Reading an Antibody Interface with an Archaeal DUF86 Protein

The starting design is an antibody Fv, a pair of heavy-chain and light-chain variable domains, set against a largely helical surface of an archaeal DUF86 domain-containing protein. All structures and outcomes here are computed rather than measured, with each mutation judged by how a structure predictor scores the interface.

Target: MNLKDLIREVIERGIYYEGAIILKSLAEKLHDIEKGEGDCGIIEAFEIGLLLGSLRNHLFYDEYIKLENLVLDSIEKCLLRKK

Starting design: VH: EVQLVESGGGLIQPGGSLRLSCAASGLTVSDYSMSWVRQAPGKGLEWVSVINKEGNTLYADSVKGRFTISRDNSKNTLYLQMNSLRAEDTAVYYCARLFGPDNSWGQGTLVTVSS VL: DIQMTQSPSSLSASVGDRVTITCQASQDVWDFLNWYQQKPGKAPKLLIYDADNLQTGVPSRFSGSGSGTDFTFTISSLQPEDIATYYCQQLWNYPLTFGQGTRLEIK

Predicted complex (target, then binder):
Amino acid sequence: MNLKDLIREVIERGIYYEGAIILKSLAEKLHDIEKGEGDCGIIEAFEIGLLLGSLRNHLFYDEYIKLENLVLDSIEKCLLRKK
Amino acid sequence: EVQLVESGGGLIQPGGSLRLSCAASGLTVSDYSMSWVRQAPGKGLEWVSVINKEGNTLYADSVKGRFTISRDNSKNTLYLQMNSLRAEDTAVYYCARLFGPDNSWGQGTLVTVSS
Amino acid sequence: DIQMTQSPSSLSASVGDRVTITCQASQDVWDFLNWYQQKPGKAPKLLIYDADNLQTGVPSRFSGSGSGTDFTFTISSLQPEDIATYYCQQLWNYPLTFGQGTRLEIK
Repeated sequence: MNLKDLIREVIERGIYYEGAIILKSLAEKLHDIEKGEGDCGIIEAFEIGLLLGSLRNHLFYDEYIKLENLVLDSIEKCLLRKK
Repeated sequence: EVQLVESGGGLIQPGGSLRLSCAASGLTVSDYSMSWVRQAPGKGLEWVSVINKEGNTLYADSVKGRFTISRDNSKNTLYLQMNSLRAEDTAVYYCARLFGPDNSWGQGTLVTVSS
Repeated sequence: DIQMTQSPSSLSASVGDRVTITCQASQDVWDFLNWYQQKPGKAPKLLIYDADNLQTGVPSRFSGSGSGTDFTFTISSLQPEDIATYYCQQLWNYPLTFGQGTRLEIK
């Protein structure tokens, strides 16, 4: 399951200002990183971590683990790009 | 093959009530988010309501408090209870699965609200 | 609520013409956008899902493009059977709003 499929599942559940809103905010940050326009410094990584942590009670366990891996992968790619 | 068959439409006076049914085959209604979408004569499409896999429901503001979506999993059937009907509720009502490439629609049932 | 604005509201074209219909969202919907064809007296039929994916069984003359707020639906070579009304729909946020529709006629 990729990030887009996860977002679709959460939207379909219809919990707007809870999990879906937080997930969309996280997705926008990850999208900016993917485009090379995002920052992966300490402050941005902390903000991404807070958004991820806020989703813990809004996702099924397997969804949360997949999202966590997607976040870590995105940050790693961003850090390697700075080299 | 997925088939969605709506029934229960008809002519009703303002303030009246109707219950629409959508009998499904080829899909299990409890496995998906199922929606009602309506279309007034000569007008565009309007999303009305959804019931998700977990049984949670959402409504368009225009029908909130008057319409109730539900399902009966043993009959594989979706319902729309419509109360306090108004002239502006006149439309063809479709049941649909809207998310994903397996998007499916019934052929609709006409509800006419007129004095 | 996310408003979906289609352009044009109606158009007339000849068989073989390239037809373009646009859809604009009032806020970013990523690519969570469907295109439907609806013929009189019939239910809408899904043609394009997720902005640019052709549904199984839909002729290759139909295509979609775009992301974010601006989307385009194209018929590369118009056929007589393409007379219909076309709708876009966003699936990003409830309510799952549709464009107002584009009525397509053959000259």

Residues are numbered sequentially along each chain, not by an antibody scheme. Heavy-chain S33, N52, L58 and F99 and light-chain Y94 gather around target residues I11 to Y16, where a helix runs into a loop. Light-chain W30, F32 and W92 cover a hydrophobic patch that includes target I7 and I11. Salt bridges join heavy-chain K53 to target E9, and light-chain D31 and D50 to target K4 and R8. Each trial alters the working design, the best one so far.

What does heavy-chain F99L do, exchanging a ring in CDR-H3 for a branched side chain? Result: the variant is inferior by the score and is dropped. The phenylalanine rests against target I11 and E12, whereas with leucine the model cannot place the antibody with confidence. A broad, flat ring may fill this space in a way that leucine cannot.

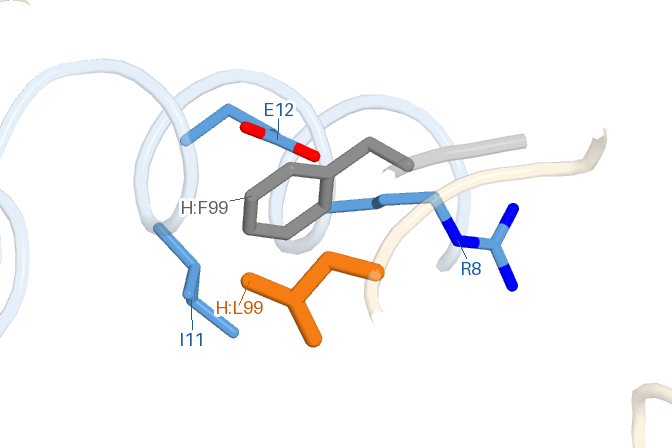
Heavy-chain F99L beside target R8, I11 and E12, with the old side chain in gray, the new one in orange and target residues in blue. Throughout, dashed lines are the polar contacts of just the one model drawn; the text goes by what most predictions agree on, which may be fewer bonds.

What about heavy-chain L58Y, in CDR-H2? Result: the score rates it superior, and it becomes the working design. Leucine lies against target Y16, while tyrosine packs on target G14 and hydrogen-bonds to the backbone of R13. Glycine leaves the loop's main chain exposed, which plausibly suits a ring tipped with a hydroxyl. Elsewhere, light-chain D28 gains a salt bridge to target K24, and heavy-chain S33 loses some contact with target E12.

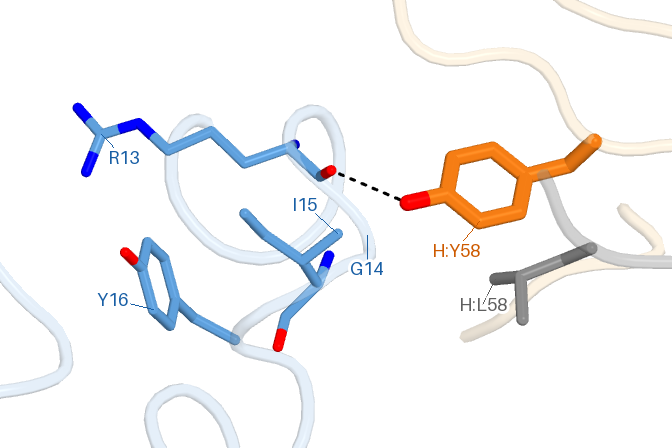
Heavy-chain L58Y with target R13, G14, I15 and Y16.

How does light-chain N93I fare, making a polar CDR-L3 position hydrophobic? Result: it is superior by the score and is carried forward. Asparagine touches target Y17, but isoleucine meets both I15 and Y17, and light-chain I2 and Q27 now settle against Y17 too. This small hydrophobic cluster seems to outweigh the loss of the salt bridge between heavy-chain K53 and target E9.

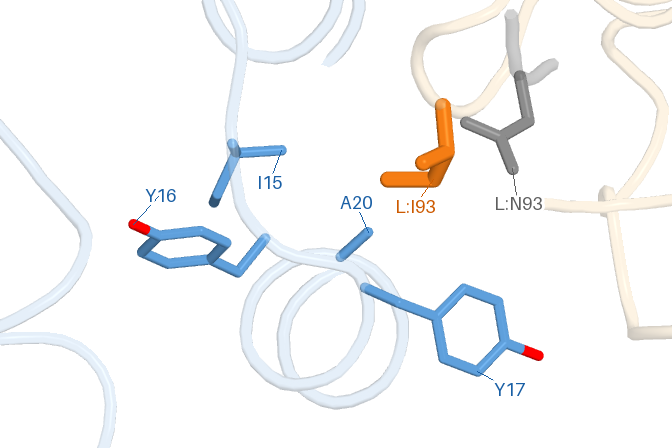
Light-chain N93I with target I15, Y16, Y17 and A20.

What follows from reversing a charge with heavy-chain E54R? Result: the score is essentially unchanged, so the working design keeps its glutamate. That side chain only grazes target R13. Arginine reaches target F60 and forms salt bridges with D62 and E63, while heavy-chain S33 stops packing on target E12. The new ion pairs lie outside the main site, where competition from water may leave them worth little.

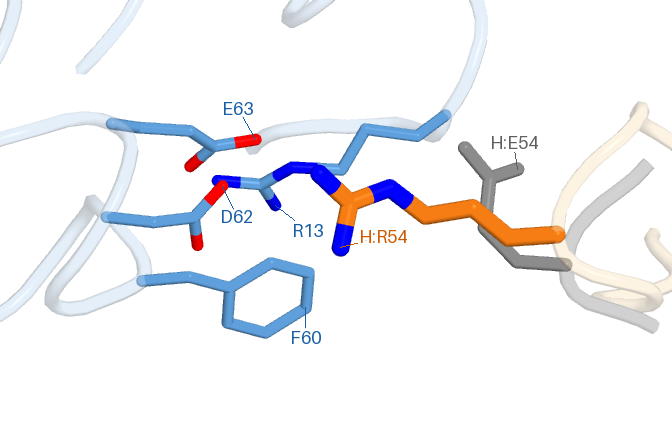
Heavy-chain E54R with target R13, F60, D62 and E63.

What happens when light-chain L96R puts a long, charged side chain in CDR-L3? Result: this variant is far inferior by the score and is set aside. Leucine has no consistent contact with the target, and arginine adds a hydrogen bond to the backbone of target I11. However, heavy-chain S33 loses its hydrogen bond to target E12, and heavy-chain Y58 lets go of target R13 and G14. Accommodating the arginine probably disturbs these neighbours.

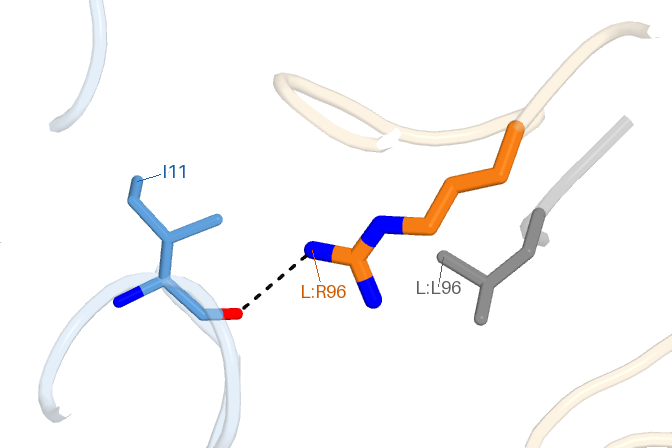
Light-chain L96R with target I11.

How do heavy-chain F99Y and light-chain Y94W perform together? Result: the pair scores as far inferior, and the working design stands. At heavy-chain 99, tyrosine keeps the contact with target E12 and adds I11. At light-chain 94, tryptophan packs on target R13 and G14 but lacks the tyrosine's hydrogen bond to the E12 backbone. Heavy-chain Y58 also loses its hold on the loop. The bulkier tryptophan is a plausible cause, though this trial cannot separate the two mutations.

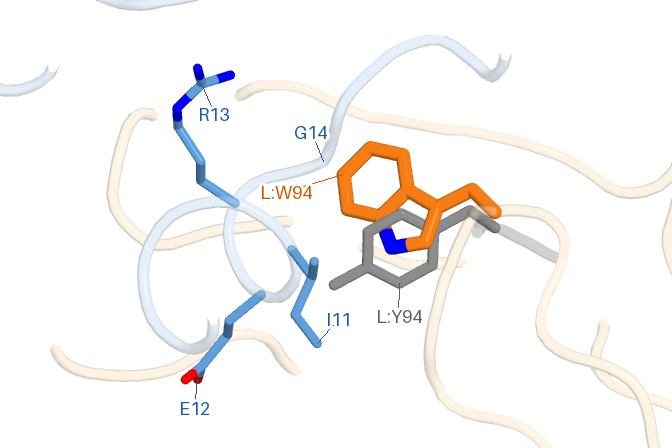
Light-chain Y94W with target I11, E12, R13 and G14.

What is the effect of light-chain I93M, one hydrophobic residue for another? Result: by the score, methionine is inferior, and isoleucine stays. Methionine keeps target Y17 but misses I15, and light-chain I2 and Q27 come away from Y17. The heavy-chain K53 salt bridge returns without making up the difference. Since asparagine also misses target I15, isoleucine's compact, branched shape is probably what fits here.

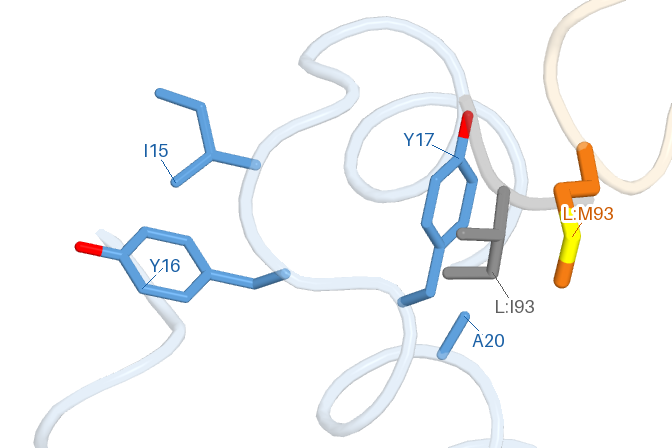
Light-chain I93M with target I15, Y16, Y17 and A20.

And light-chain Y94A, which trims the side chain to a methyl group? Result: the score marks it far inferior, and it is discarded. Tyrosine packs on target E12 and G14 and hydrogen-bonds to the E12 backbone. Alanine offers neither ring nor hydroxyl, and no reliable binding arrangement emerges from the model. This suggests that the tyrosine anchors the antibody on the loop.

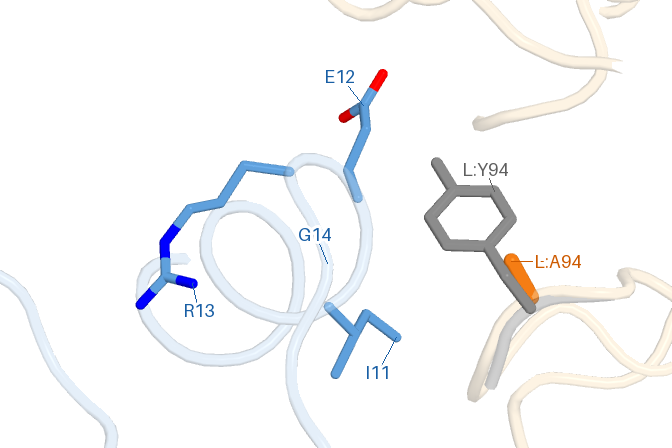
Light-chain Y94A, overlaid on the earlier design's pose, with target I11, E12, R13 and G14.

What does light-chain Q27F bring to CDR-L1? Result: it proves inferior by the score, so glutamine remains. Phenylalanine keeps the contact with target Y17 and extends to I21. Yet light-chain D28 loses its backbone hydrogen bond to target Y17 and sits near the like-charged target E28, while light-chain W92 loses Y17 as well. The ring appears to gain its contact at its neighbours' expense.

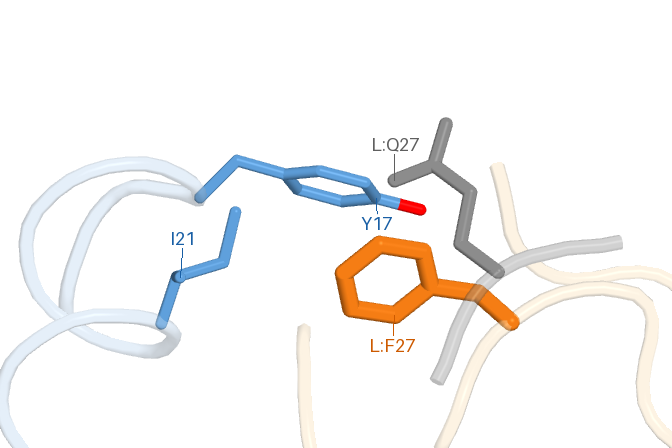
Light-chain Q27F with target Y17 and I21.

What if heavy-chain N52W and F99A are made at once, enlarging one side chain and shrinking another? Result: the combination is far inferior by the score and is not kept. The asparagine hydrogen-bonds to the backbone of target E12 and R13, and the phenylalanine rests on E12. With both replaced, the predicted placement becomes uncertain. Crowding at 52, a cavity at 99, or both could be responsible.

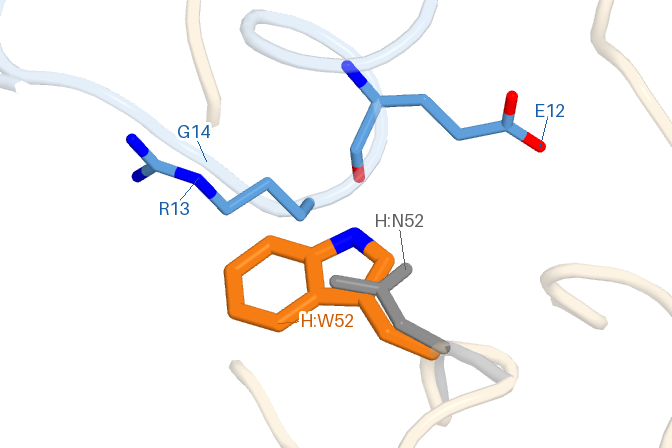
Heavy-chain N52W, overlaid on the earlier design's pose, with target E12, R13 and G14.

How does heavy-chain F99Y fare alongside light-chain W92F? Result: this pair is superior by the score, and both mutations enter the working design. Heavy-chain Y99 packs on target E12 as phenylalanine did, and heavy-chain S33 gains a bond from its backbone to E12. Light-chain F92 keeps target I11, Y17 and A20 and trades K24 for I21, so the smaller ring may sit better in this hydrophobic patch. The light chain's contacts with target K4 disappear. Neither mutation is tested alone, so the credit belongs to the pair.

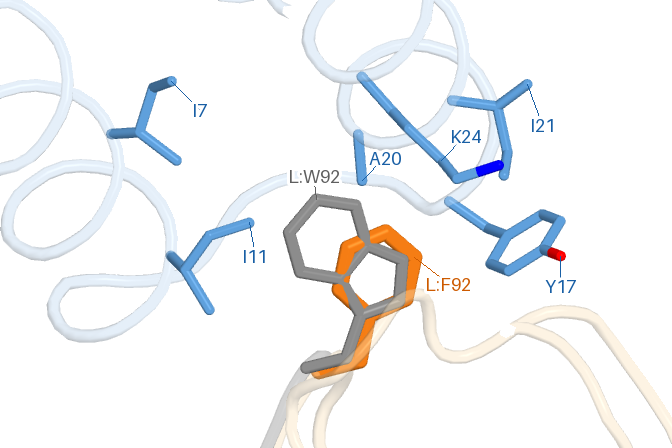
Light-chain W92F with target I7, I11, Y17, A20, I21 and K24.

What comes of heavy-chain S33N, a somewhat larger polar residue in CDR-H1? Result: it is far inferior by the score, and serine is retained. Serine packs against target E12 and hydrogen-bonds to it through both backbone and side chain. Asparagine bonds only to the E12 backbone, and heavy-chain Y58 loses its bond to target R13. The space probably suits a short hydroxyl group better than an amide.

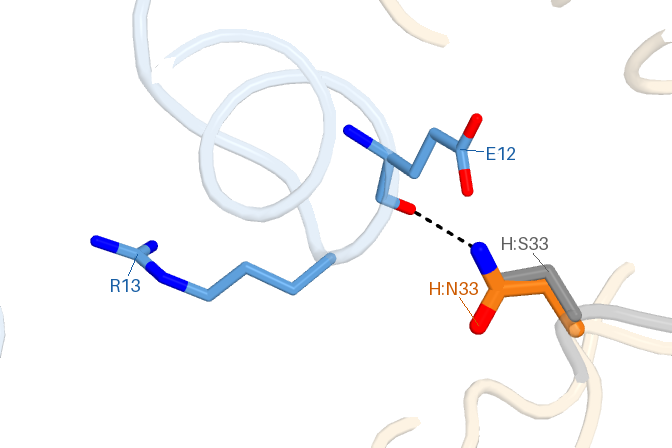
Heavy-chain S33N with target E12 and R13.

What happens when heavy-chain S33N is combined with light-chain Y94W? Result: the score finds the pair inferior to the working design, which stays as it is. Asparagine again reaches only the backbone of target E12, tryptophan again shifts toward target R13 and G14, and heavy-chain Y58 loses its hydrogen bond. The setback is smaller than with S33N alone, which the contacts do not explain, so tryptophan cannot be assumed harmful in every setting.

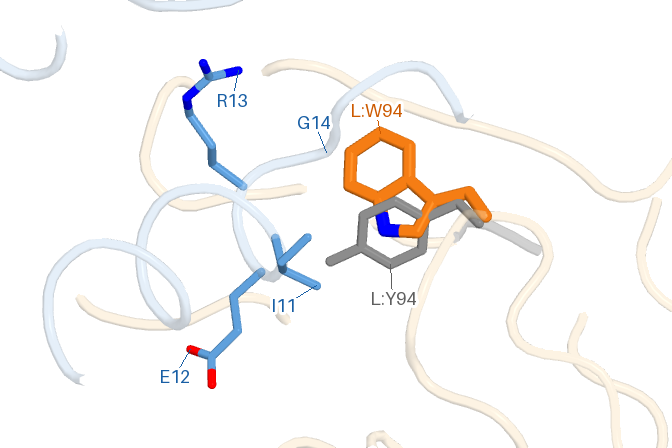
Light-chain Y94W with target I11, E12, R13 and G14.

What does heavy-chain G100S change in CDR-H3? Result: serine is inferior by the score and is not adopted. Neither residue makes lasting contact with the target, but heavy-chain S33 loses its hydrogen bonds to target E12, even as light-chain D31 recovers its salt bridge to target K4. The effect looks indirect, perhaps because glycine permits a loop shape that serine disfavors.

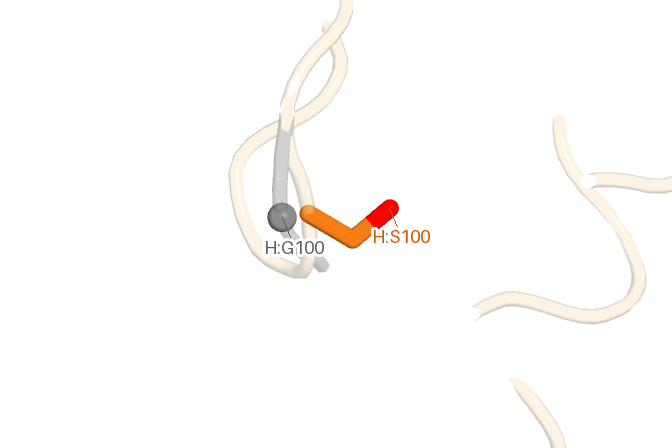
Heavy-chain G100S, with no target residue near enough to be drawn.

How does the design respond to heavy-chain S33G, which removes the side chain? Result: the variant scores as inferior, and serine stays. Glycine keeps none of serine's contacts with target E12, and light-chain Y94 stops packing on E12 too. With both a larger and a smaller replacement falling short, serine's size and hydroxyl seem well matched to this glutamate.

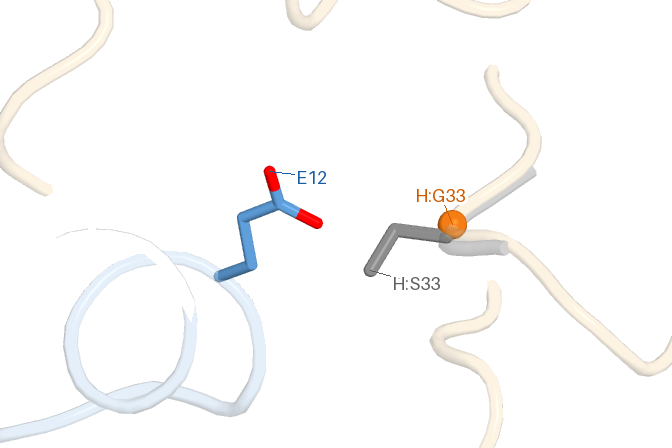
Heavy-chain S33G with target E12.

The best design overall carries heavy-chain L58Y and F99Y with light-chain W92F and N93I. It is far superior to the start by the score, and its interface is predicted with confidence.

Final design: VH: EVQLVESGGGLIQPGGSLRLSCAASGLTVSDYSMSWVRQAPGKGLEWVSVINKEGNTYYADSVKGRFTISRDNSKNTLYLQMNSLRAEDTAVYYCARLYGPDNSWGQGTLVTVSS VL: DIQMTQSPSSLSASVGDRVTITCQASQDVWDFLNWYQQKPGKAPKLLIYDADNLQTGVPSRFSGSGSGTDFTFTISSLQPEDIATYYCQQLFIYPLTFGQGTRLEIK

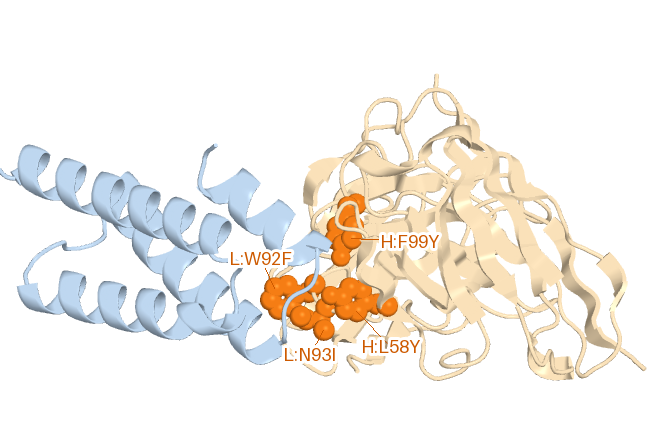
The whole final complex, with the target in pale blue, the binder in pale orange and the side chains that differ from the start as orange spheres.

The predictions favor a binder that surrounds target E12 and hydrogen-bonds to the exposed backbone beside it. That means a small hydroxyl at heavy-chain 33, an aromatic ring at heavy-chain 99, and tyrosines at heavy-chain 58 and light-chain 94, with heavy-chain N52 also bonding to the backbone. On the hydrophobic patch of target I11, I15, Y17, A20 and I21, they favor branched isoleucine at light-chain 93 and phenylalanine at light-chain 92, the latter tested only with heavy-chain Y99. Light-chain W30 and F32 extend the packing, and light-chain D28 and D50 pair with target K24 and R8.

The predictions disfavor removing the rings at heavy-chain 99 or light-chain 94, resizing heavy-chain S33, and replacing heavy-chain G100. They also disfavor arginine at light-chain 96 and phenylalanine at light-chain 27, where a new contact comes at the cost of established ones. Added salt bridges at the rim bring no predicted benefit, so the modelled priority is a close fit around target E12 and the neighbouring hydrophobic patch.